Side-chain changes in a nanobody designed against a nucleoside diphosphate kinase regulator

The target is the nucleoside diphosphate kinase regulator of an unclassified Brevundimonas: MSPRPKIYIGAADHDRLSRLVGDMPGAGVAGLLQQELDRAVVEPEGRPARGAPLYRWLHYVDGRSETPRRIQIVMPQDADIDAGKVSILSHVGAGLIGLAEGRTIAWTDPSGAERRLTLVRIEEPEDG

The starting binder is a nanobody of 112 residues: EVQLVESGGGLVQAGGSLRLSCVASGITDGLKIVAWYRQPPGNERDWVATIVKSWTYYADSVKGRFTVSRDNAKNTLYLQMNSLEPEDTATYYCWDLKRLIWGQGTLVTVSS

Co-folded model of the target and the binder:
Amino acid sequence: MSPRPKIYIGAADHDRLSRLVGDMPGAGVAGLLQQELDRAVVEPEGRPARGAPLYRWLHYVDGRSETPRRIQIVMPQDADIDAGKVSILSHVGAGLIGLAEGRTIAWTDPSGAERRLTLVRIEEPEDG
Amino acid sequence: EVQLVESGGGLVQAGGSLRLSCVASGITDGLKIVAWYRQPPGNERDWVATIVKSWTYYADSVKGRFTVSRDNAKNTLYLQMNSLEPEDTATYYCWDLKRLIWGQGTLVTVSS
């Protein structure tokens, strides 16, 4: 498997994330997110998500921790770590956005350590 | 050097069952975060199931029919496949997330 798998982002999420990062410098997390948005397969609204969308509960496994985590990826103003709501402008958020179940993304964190995340579940929408 | 070897593949009729094994050699700390993938003929490799500790996760297409399990004493990952369908025809691979290694694959052919 490629270390950079295809990602799938709904059109509405792609639009608002593109606006978010449009004027940001091309380095760090914003740079990572810009790269992911540029290569994403943009999907029409109204279909089941093939990749991790914003504001959906997700389960992922960190290669260094043997316990799955449950989070939502949210816009920065909605971030709340204690509630499991992780900003899109974090390495976890930017790394998981659009990732399909079973796919792995890797990056080097600010401390120089390699991080690997595998998305293992996109929960059903809460209103269904 | 760590190696993963799959076995148990073969030809089976629709509705049948198979159990795949993935044996790891050259490891001292056990299989930790491991998964099954499959590659149908002429297609990309698709995720099937992941096991980490006691947590198991399945692709929607196999949920309820496939069961992933692990025997740490034997360094072996298993995939029990029940109610097989022709769409399950693929080469099945095990994957170790921690070490980023693939097995060689085992072919499963489900005839109608």

The site combines target strand residues, including His59, Val61, Gly102, Arg116, Thr118 and Val120, with Met1 and the loop from Ser65 to Pro68. The nanobody meets it with its three variable loops, CDR1 to CDR3, and several framework residues. Numbering runs sequentially along each chain and follows no antibody scheme. All structures and binding outcomes here are computed, and none has been checked by experiment. Each mutant is built on and compared with the baseline, the best design so far.

The first mutation, W55Y, changes a CDR2 tryptophan that rests on target Thr67 and Pro68. The mutant is predicted to bind about as tightly as the baseline, and it is not kept. Tyr55 retains Pro68 but gives up Thr67, which suggests that the extra reach of the larger ring contributes little.

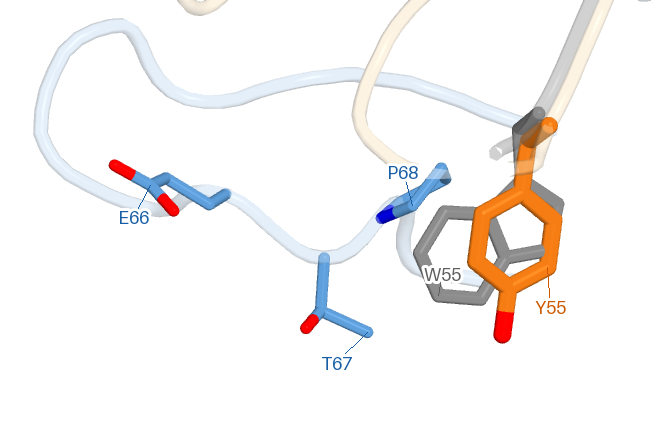
W55Y is shown beside target Glu66, Thr67 and Pro68, with the old side chain gray, the new one orange and target residues blue. Here and below, any dashes link polar atoms that lie close in one sampled model; the description keeps to bonds found in a majority of the models.

L97Y changes a CDR3 leucine that only grazes target Gly63, Arg116 and Thr118. Given this mutation, binding is expected to improve greatly, and the mutant becomes the baseline. Tyr97 packs against target Val61 and Thr118, probably filling space over the strands that leucine leaves open. That seems to outweigh two losses: the backbone hydrogen bond from binder Arg45 to target Arg103, and the contact of binder Lys53 with target Glu66.

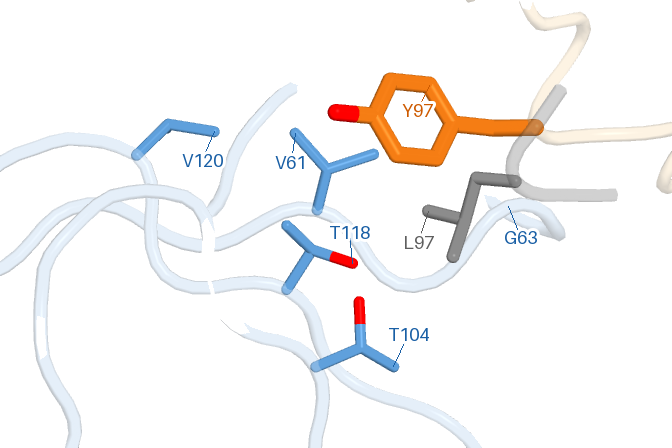
L97Y is shown with target Val61, Gly63, Thr104, Thr118 and Val120.

I33F replaces a CDR1 isoleucine that now lies against target Gly63 and Glu66. The prediction is a large gain, and Phe33 joins Tyr97 in the baseline. The ring reaches target Val61 and Thr118, whose methyl groups plausibly suit its nonpolar face. Binder Arg45 and Lys53 recover their lost contacts, and Lys53 adds a hydrogen bond to target Thr67. Meanwhile binder Lys32 loses its packing and salt bridge with target Glu66, and binder Trp47 leaves target Val120, so these interactions appear dispensable.

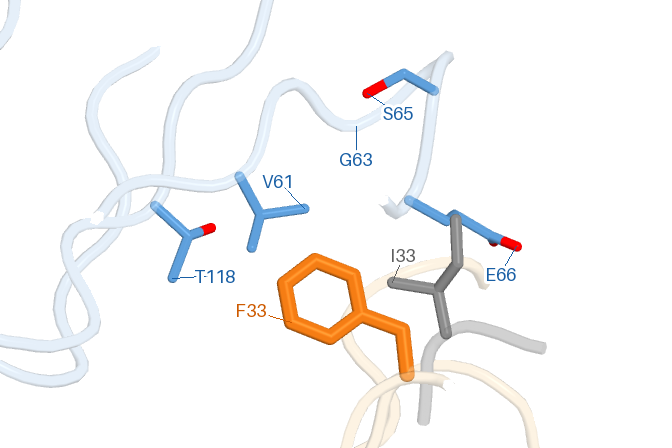
I33F is shown with target Val61, Gly63, Ser65, Glu66 and Thr118.

W55Y returns on this new background, where the tryptophan still touches target Thr67 and Pro68. Against the baseline, the computed outcome is a wash, and Trp55 stays. Tyrosine again touches only Pro68. A salt bridge forms between binder Lys98 and target Glu66 without evident benefit, perhaps because exposed charges are already well served by water.

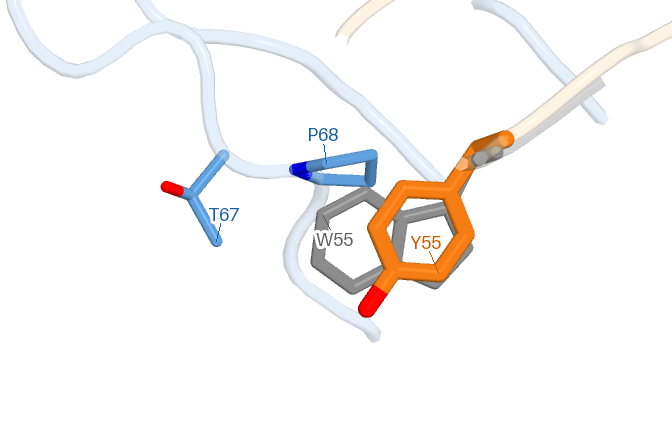
W55Y is shown with target Thr67 and Pro68.

Y57I alters a CDR2 tyrosine that spans target His59, Pro68, Val120 and Arg121. In the model it appears severely detrimental to binding and is discarded. The mutant cannot be placed reliably on the target, so no new contacts can be read. A short, branched side chain probably cannot bridge loop and strands as the ring does.

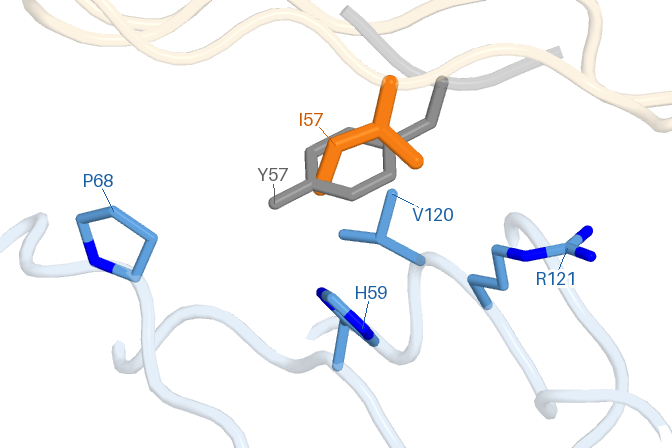
Y57I is shown with target His59, Pro68, Val120 and Arg121.

Y97N removes a ring that, in the current baseline, lies on target Thr118 and hydrogen-bonds to the backbone of Gly102. The mutant is predicted to bind less tightly, so Tyr97 remains. Asn97 only brushes target Thr104, Arg116 and Thr118. Binder Leu100 loses target Arg116, although binder Val52 gains target Val61. Like the original leucine, asparagine seems too small to cover this surface.

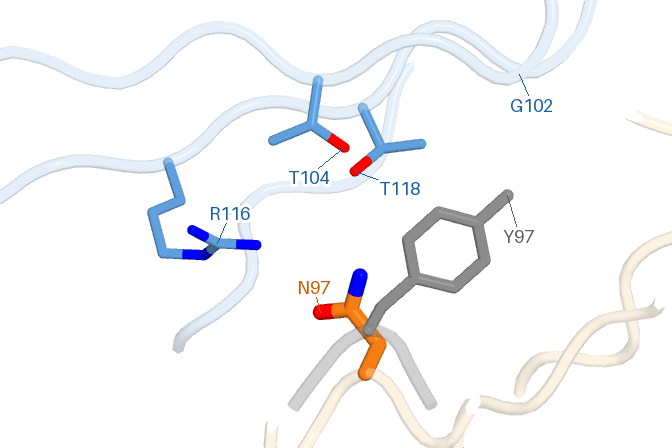
Y97N is shown with target Gly102, Thr104, Arg116 and Thr118.

V52Y enlarges a CDR2 valine seated against target Glu66 and Pro68. With this change, the model expects sharply diminished binding, and valine is retained. No dependable arrangement of the complex emerges. One plausible reason is that a tyrosine ring needs more room than the target loop allows.

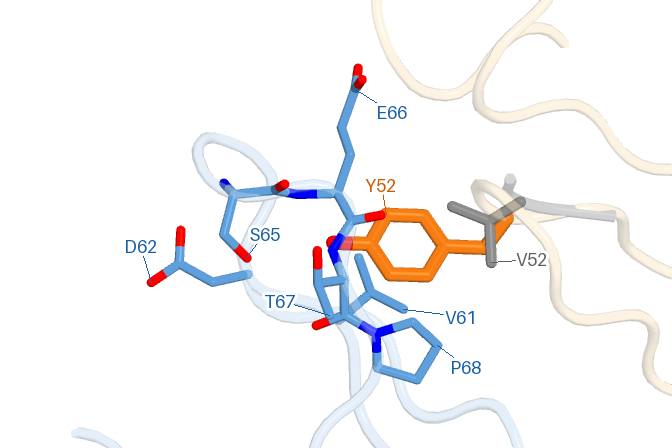
V52Y is laid onto the baseline's pose near target Val61, Glu66, Thr67 and Pro68.

Y97F and L100Q come together in CDR3. Tyr97 touches target Thr118 and bonds to the Gly102 backbone, while Leu100 leans on target Arg116. The computed call is a gain, and both mutations enter the baseline. Phe97 packs against target Met1 and Thr118, and Gln100 keeps the contact with Arg116. Binder Val52 gains target Val61, and binder Lys53 loses target Glu66. The tyrosine's hydrogen bond is apparently not essential, and a polar glutamine may suit the neighboring arginine, but neither mutation can be credited alone.

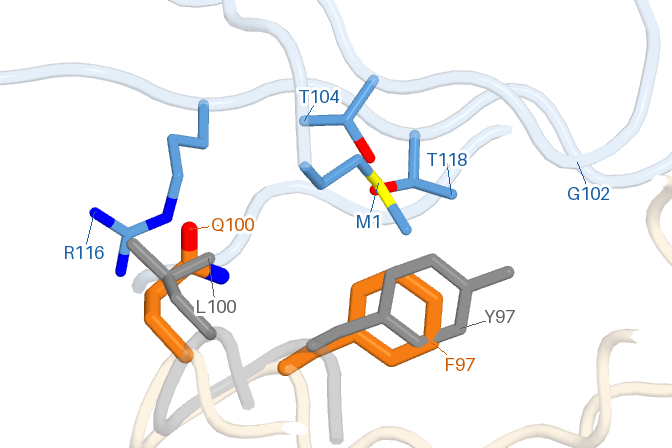
Y97F and L100Q are shown with target Met1, Gly102, Thr104, Arg116 and Thr118.

F33L exchanges the ring now touching target Val61, Glu66 and Thr118 for an aliphatic side chain. Relative to the baseline, the predicted outcome is a large loss, and Phe33 stays. The model finds no trustworthy placement for the mutant. Since phenylalanine also outperforms isoleucine here, its reach and flat shape probably matter beyond simple hydrophobicity.

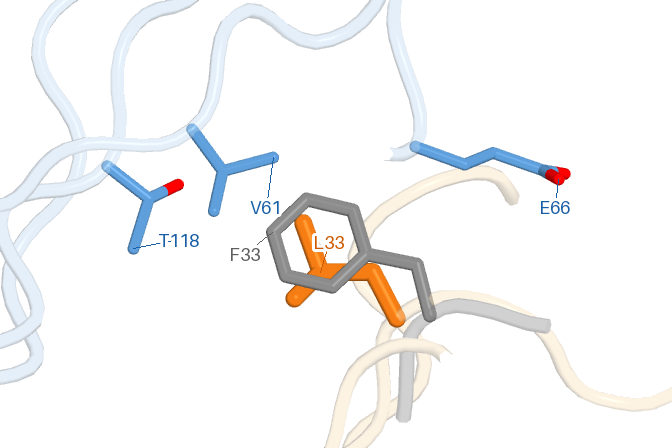
F33L is shown with target Val61, Glu66 and Thr118.

V52S puts a small polar residue in place of the valine, which now contacts target Val61, Glu66 and Pro68. The modelled complex is far weaker than the baseline's, and the mutation is dropped. Its geometry is uncertain, but serine presumably cannot supply valine's nonpolar packing. Together with V52Y, this suggests a snug site for a compact hydrophobic group.

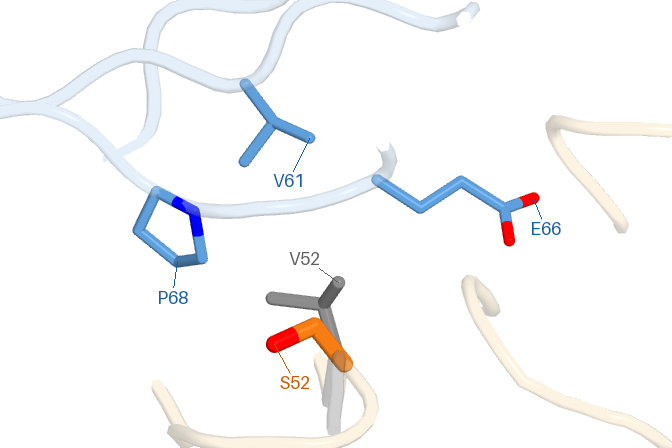
V52S is laid onto the baseline's pose beside target Val61, Glu66 and Pro68.

F33Y and Y57L form a double mutant. Phe33 covers target Val61, Glu66 and Thr118, and Tyr57 covers target His59, Pro68, Val120 and Arg121. Given the pair, binding is expected to fall steeply, and neither is kept. The complex has no reliable structure. Losing the ring at position 57 could suffice, as Y57I suggests, so the effect of a hydroxyl at position 33 remains unknown.

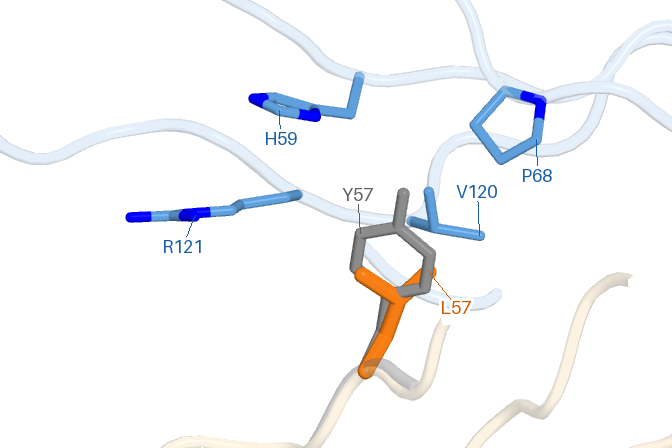
Y57L is laid onto the baseline's pose beside target His59, Pro68, Val120 and Arg121.

Y57G removes the side chain that meets target His59, Pro68, Val120 and Arg121. The predicted binding call is a large loss, leaving the baseline unchanged. No convincing binding mode is found. Glycine offers nothing to replace the ring's packing and may also loosen the CDR2 backbone.

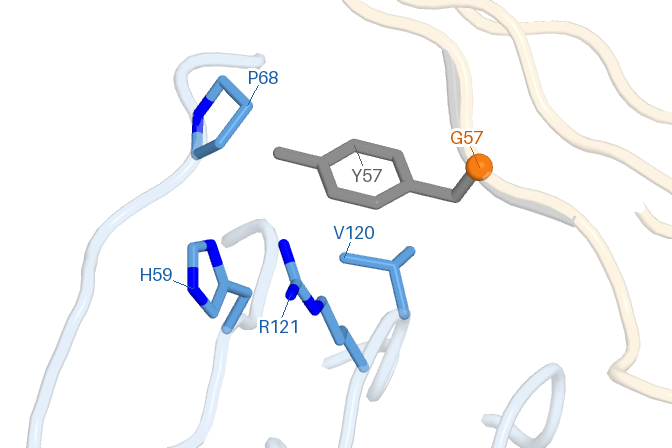
Y57G is laid onto the baseline's pose beside target His59, Pro68, Val120 and Arg121.

F33S and V52G shrink two binder residues that share target Val61 and Glu66, with Phe33 also reaching Thr118 and Val52 reaching Pro68. Compared with the baseline, the computed result is a heavy loss, and the pair is set aside. The nanobody's position is unresolved. Both changes remove nonpolar surface where single mutants already show sensitivity, though their shares cannot be separated.

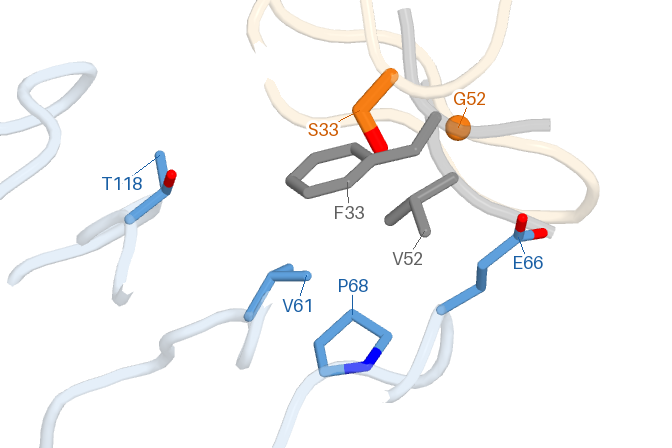
F33S and V52G are shown with target Val61, Glu66, Pro68 and Thr118.

F97W enlarges the CDR3 ring that touches target Met1 and Thr118. It appears strongly detrimental to predicted binding, so Phe97 is retained. Trp97 keeps Thr118 but trades Met1 for target Thr104. These contacts alone do not explain so large a drop, although the double ring may fit poorly in a space suited to a single one.

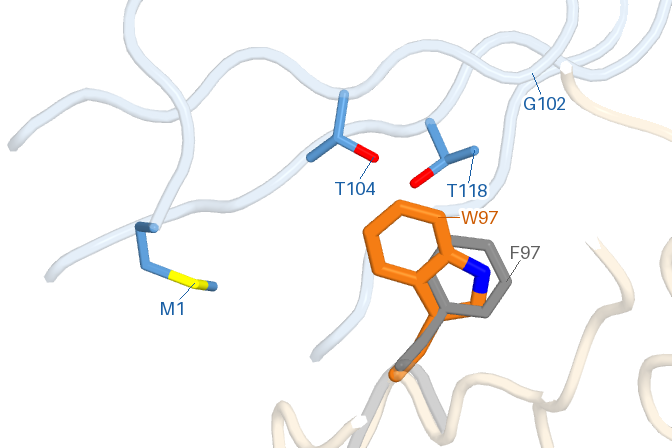
F97W is shown with target Met1, Gly102, Thr104 and Thr118.

K53V and Y57R change the lysine that hydrogen-bonds to target Thr67 and the tyrosine lying across target His59, Pro68, Val120 and Arg121. This mutant is predicted to bind far less tightly than the baseline and is not adopted. Its contacts cannot be assigned with confidence. Valine has no side-chain hydrogen-bonding group, and arginine would replace an aromatic ring with a positive charge near target Arg121, so either could contribute.

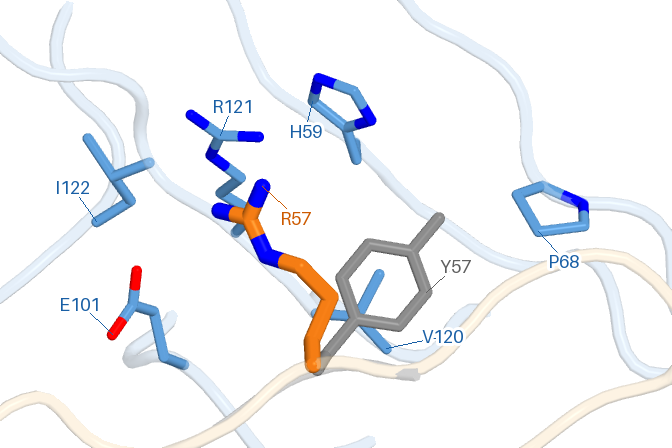
Y57R is laid onto the baseline's pose near target His59, Pro68, Glu101, Val120 and Arg121.

K53H and F97I alter the same lysine, bonded to target Thr67, and the ring resting on target Met1 and Thr118. With both present, the model expects greatly diminished binding, and the baseline stands. No well-defined complex results. A cost for isoleucine would agree with the poorer showing of leucine and asparagine at position 97, but the histidine may also be responsible.

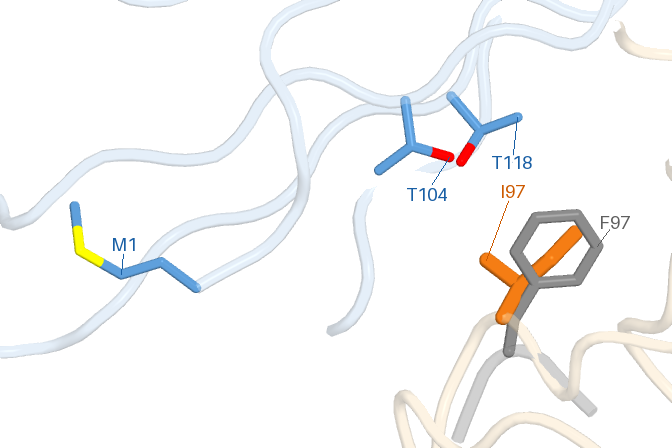
F97I is shown with target Met1, Thr104 and Thr118.

V52Y and W55L change the valine against target Val61, Glu66 and Pro68 and the tryptophan that now touches only Pro68. The computed call is a large loss, and neither is carried forward. The bound arrangement is again uncertain. V52Y alone is very damaging on an earlier baseline, so this mutant says little about leucine at position 55.

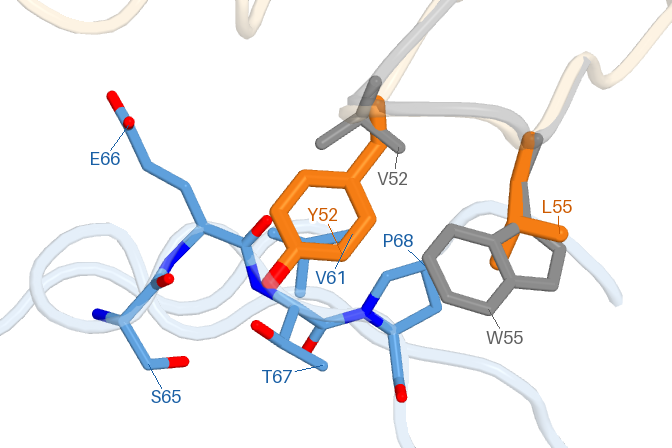
V52Y and W55L are laid onto the baseline's pose beside target Val61, Ser65, Glu66, Thr67 and Pro68.

The best design overall carries I33F, L97F and L100Q, and is predicted to bind far better than the starting nanobody: EVQLVESGGGLVQAGGSLRLSCVASGITDGLKFVAWYRQPPGNERDWVATIVKSWTYYADSVKGRFTVSRDNAKNTLYLQMNSLEPEDTATYYCWDFKRQIWGQGTLVTVSS

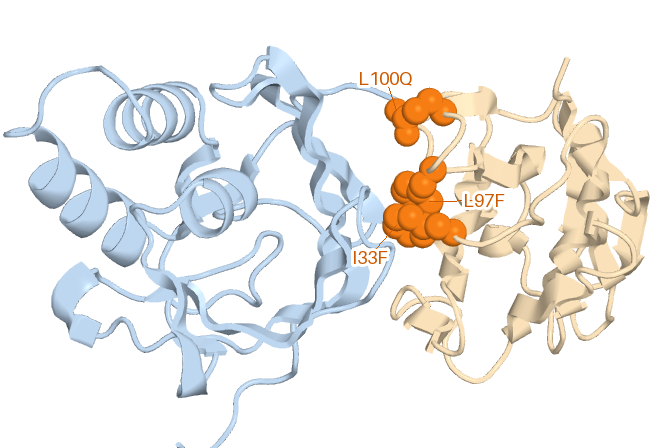
The whole final complex is shown with the target pale blue, the binder pale orange and the side chains that differ from the start as orange spheres.

The predictions favor a binder that lays single aromatic rings over this target's strands. Phe33 covers target Val61 and Thr118, Phe97 lies against Met1 and Thr118, and Tyr57 links Pro68 with His59, Val120 and Arg121. Tyrosine also serves at position 97, and the advantage of phenylalanine there is seen only alongside Gln100. Next to the target loop, binder position 52 favors the compact, nonpolar valine, while position 55 accepts tryptophan or tyrosine.

The binder's framework completes the modelled interface, with Tyr37 and Trp102 on target Met1, and Tyr37, Arg45 and Trp47 along target Glu101 to Arg103. Binder Asp60 sits near the like charges of target Glu101 and Glu124. No mutant tests these positions. The changes the predictions argue against are replacing the rings at 33, 57 or 97 with smaller aliphatic or polar groups, enlarging 97 to tryptophan, and making 52 either bulky or small and polar.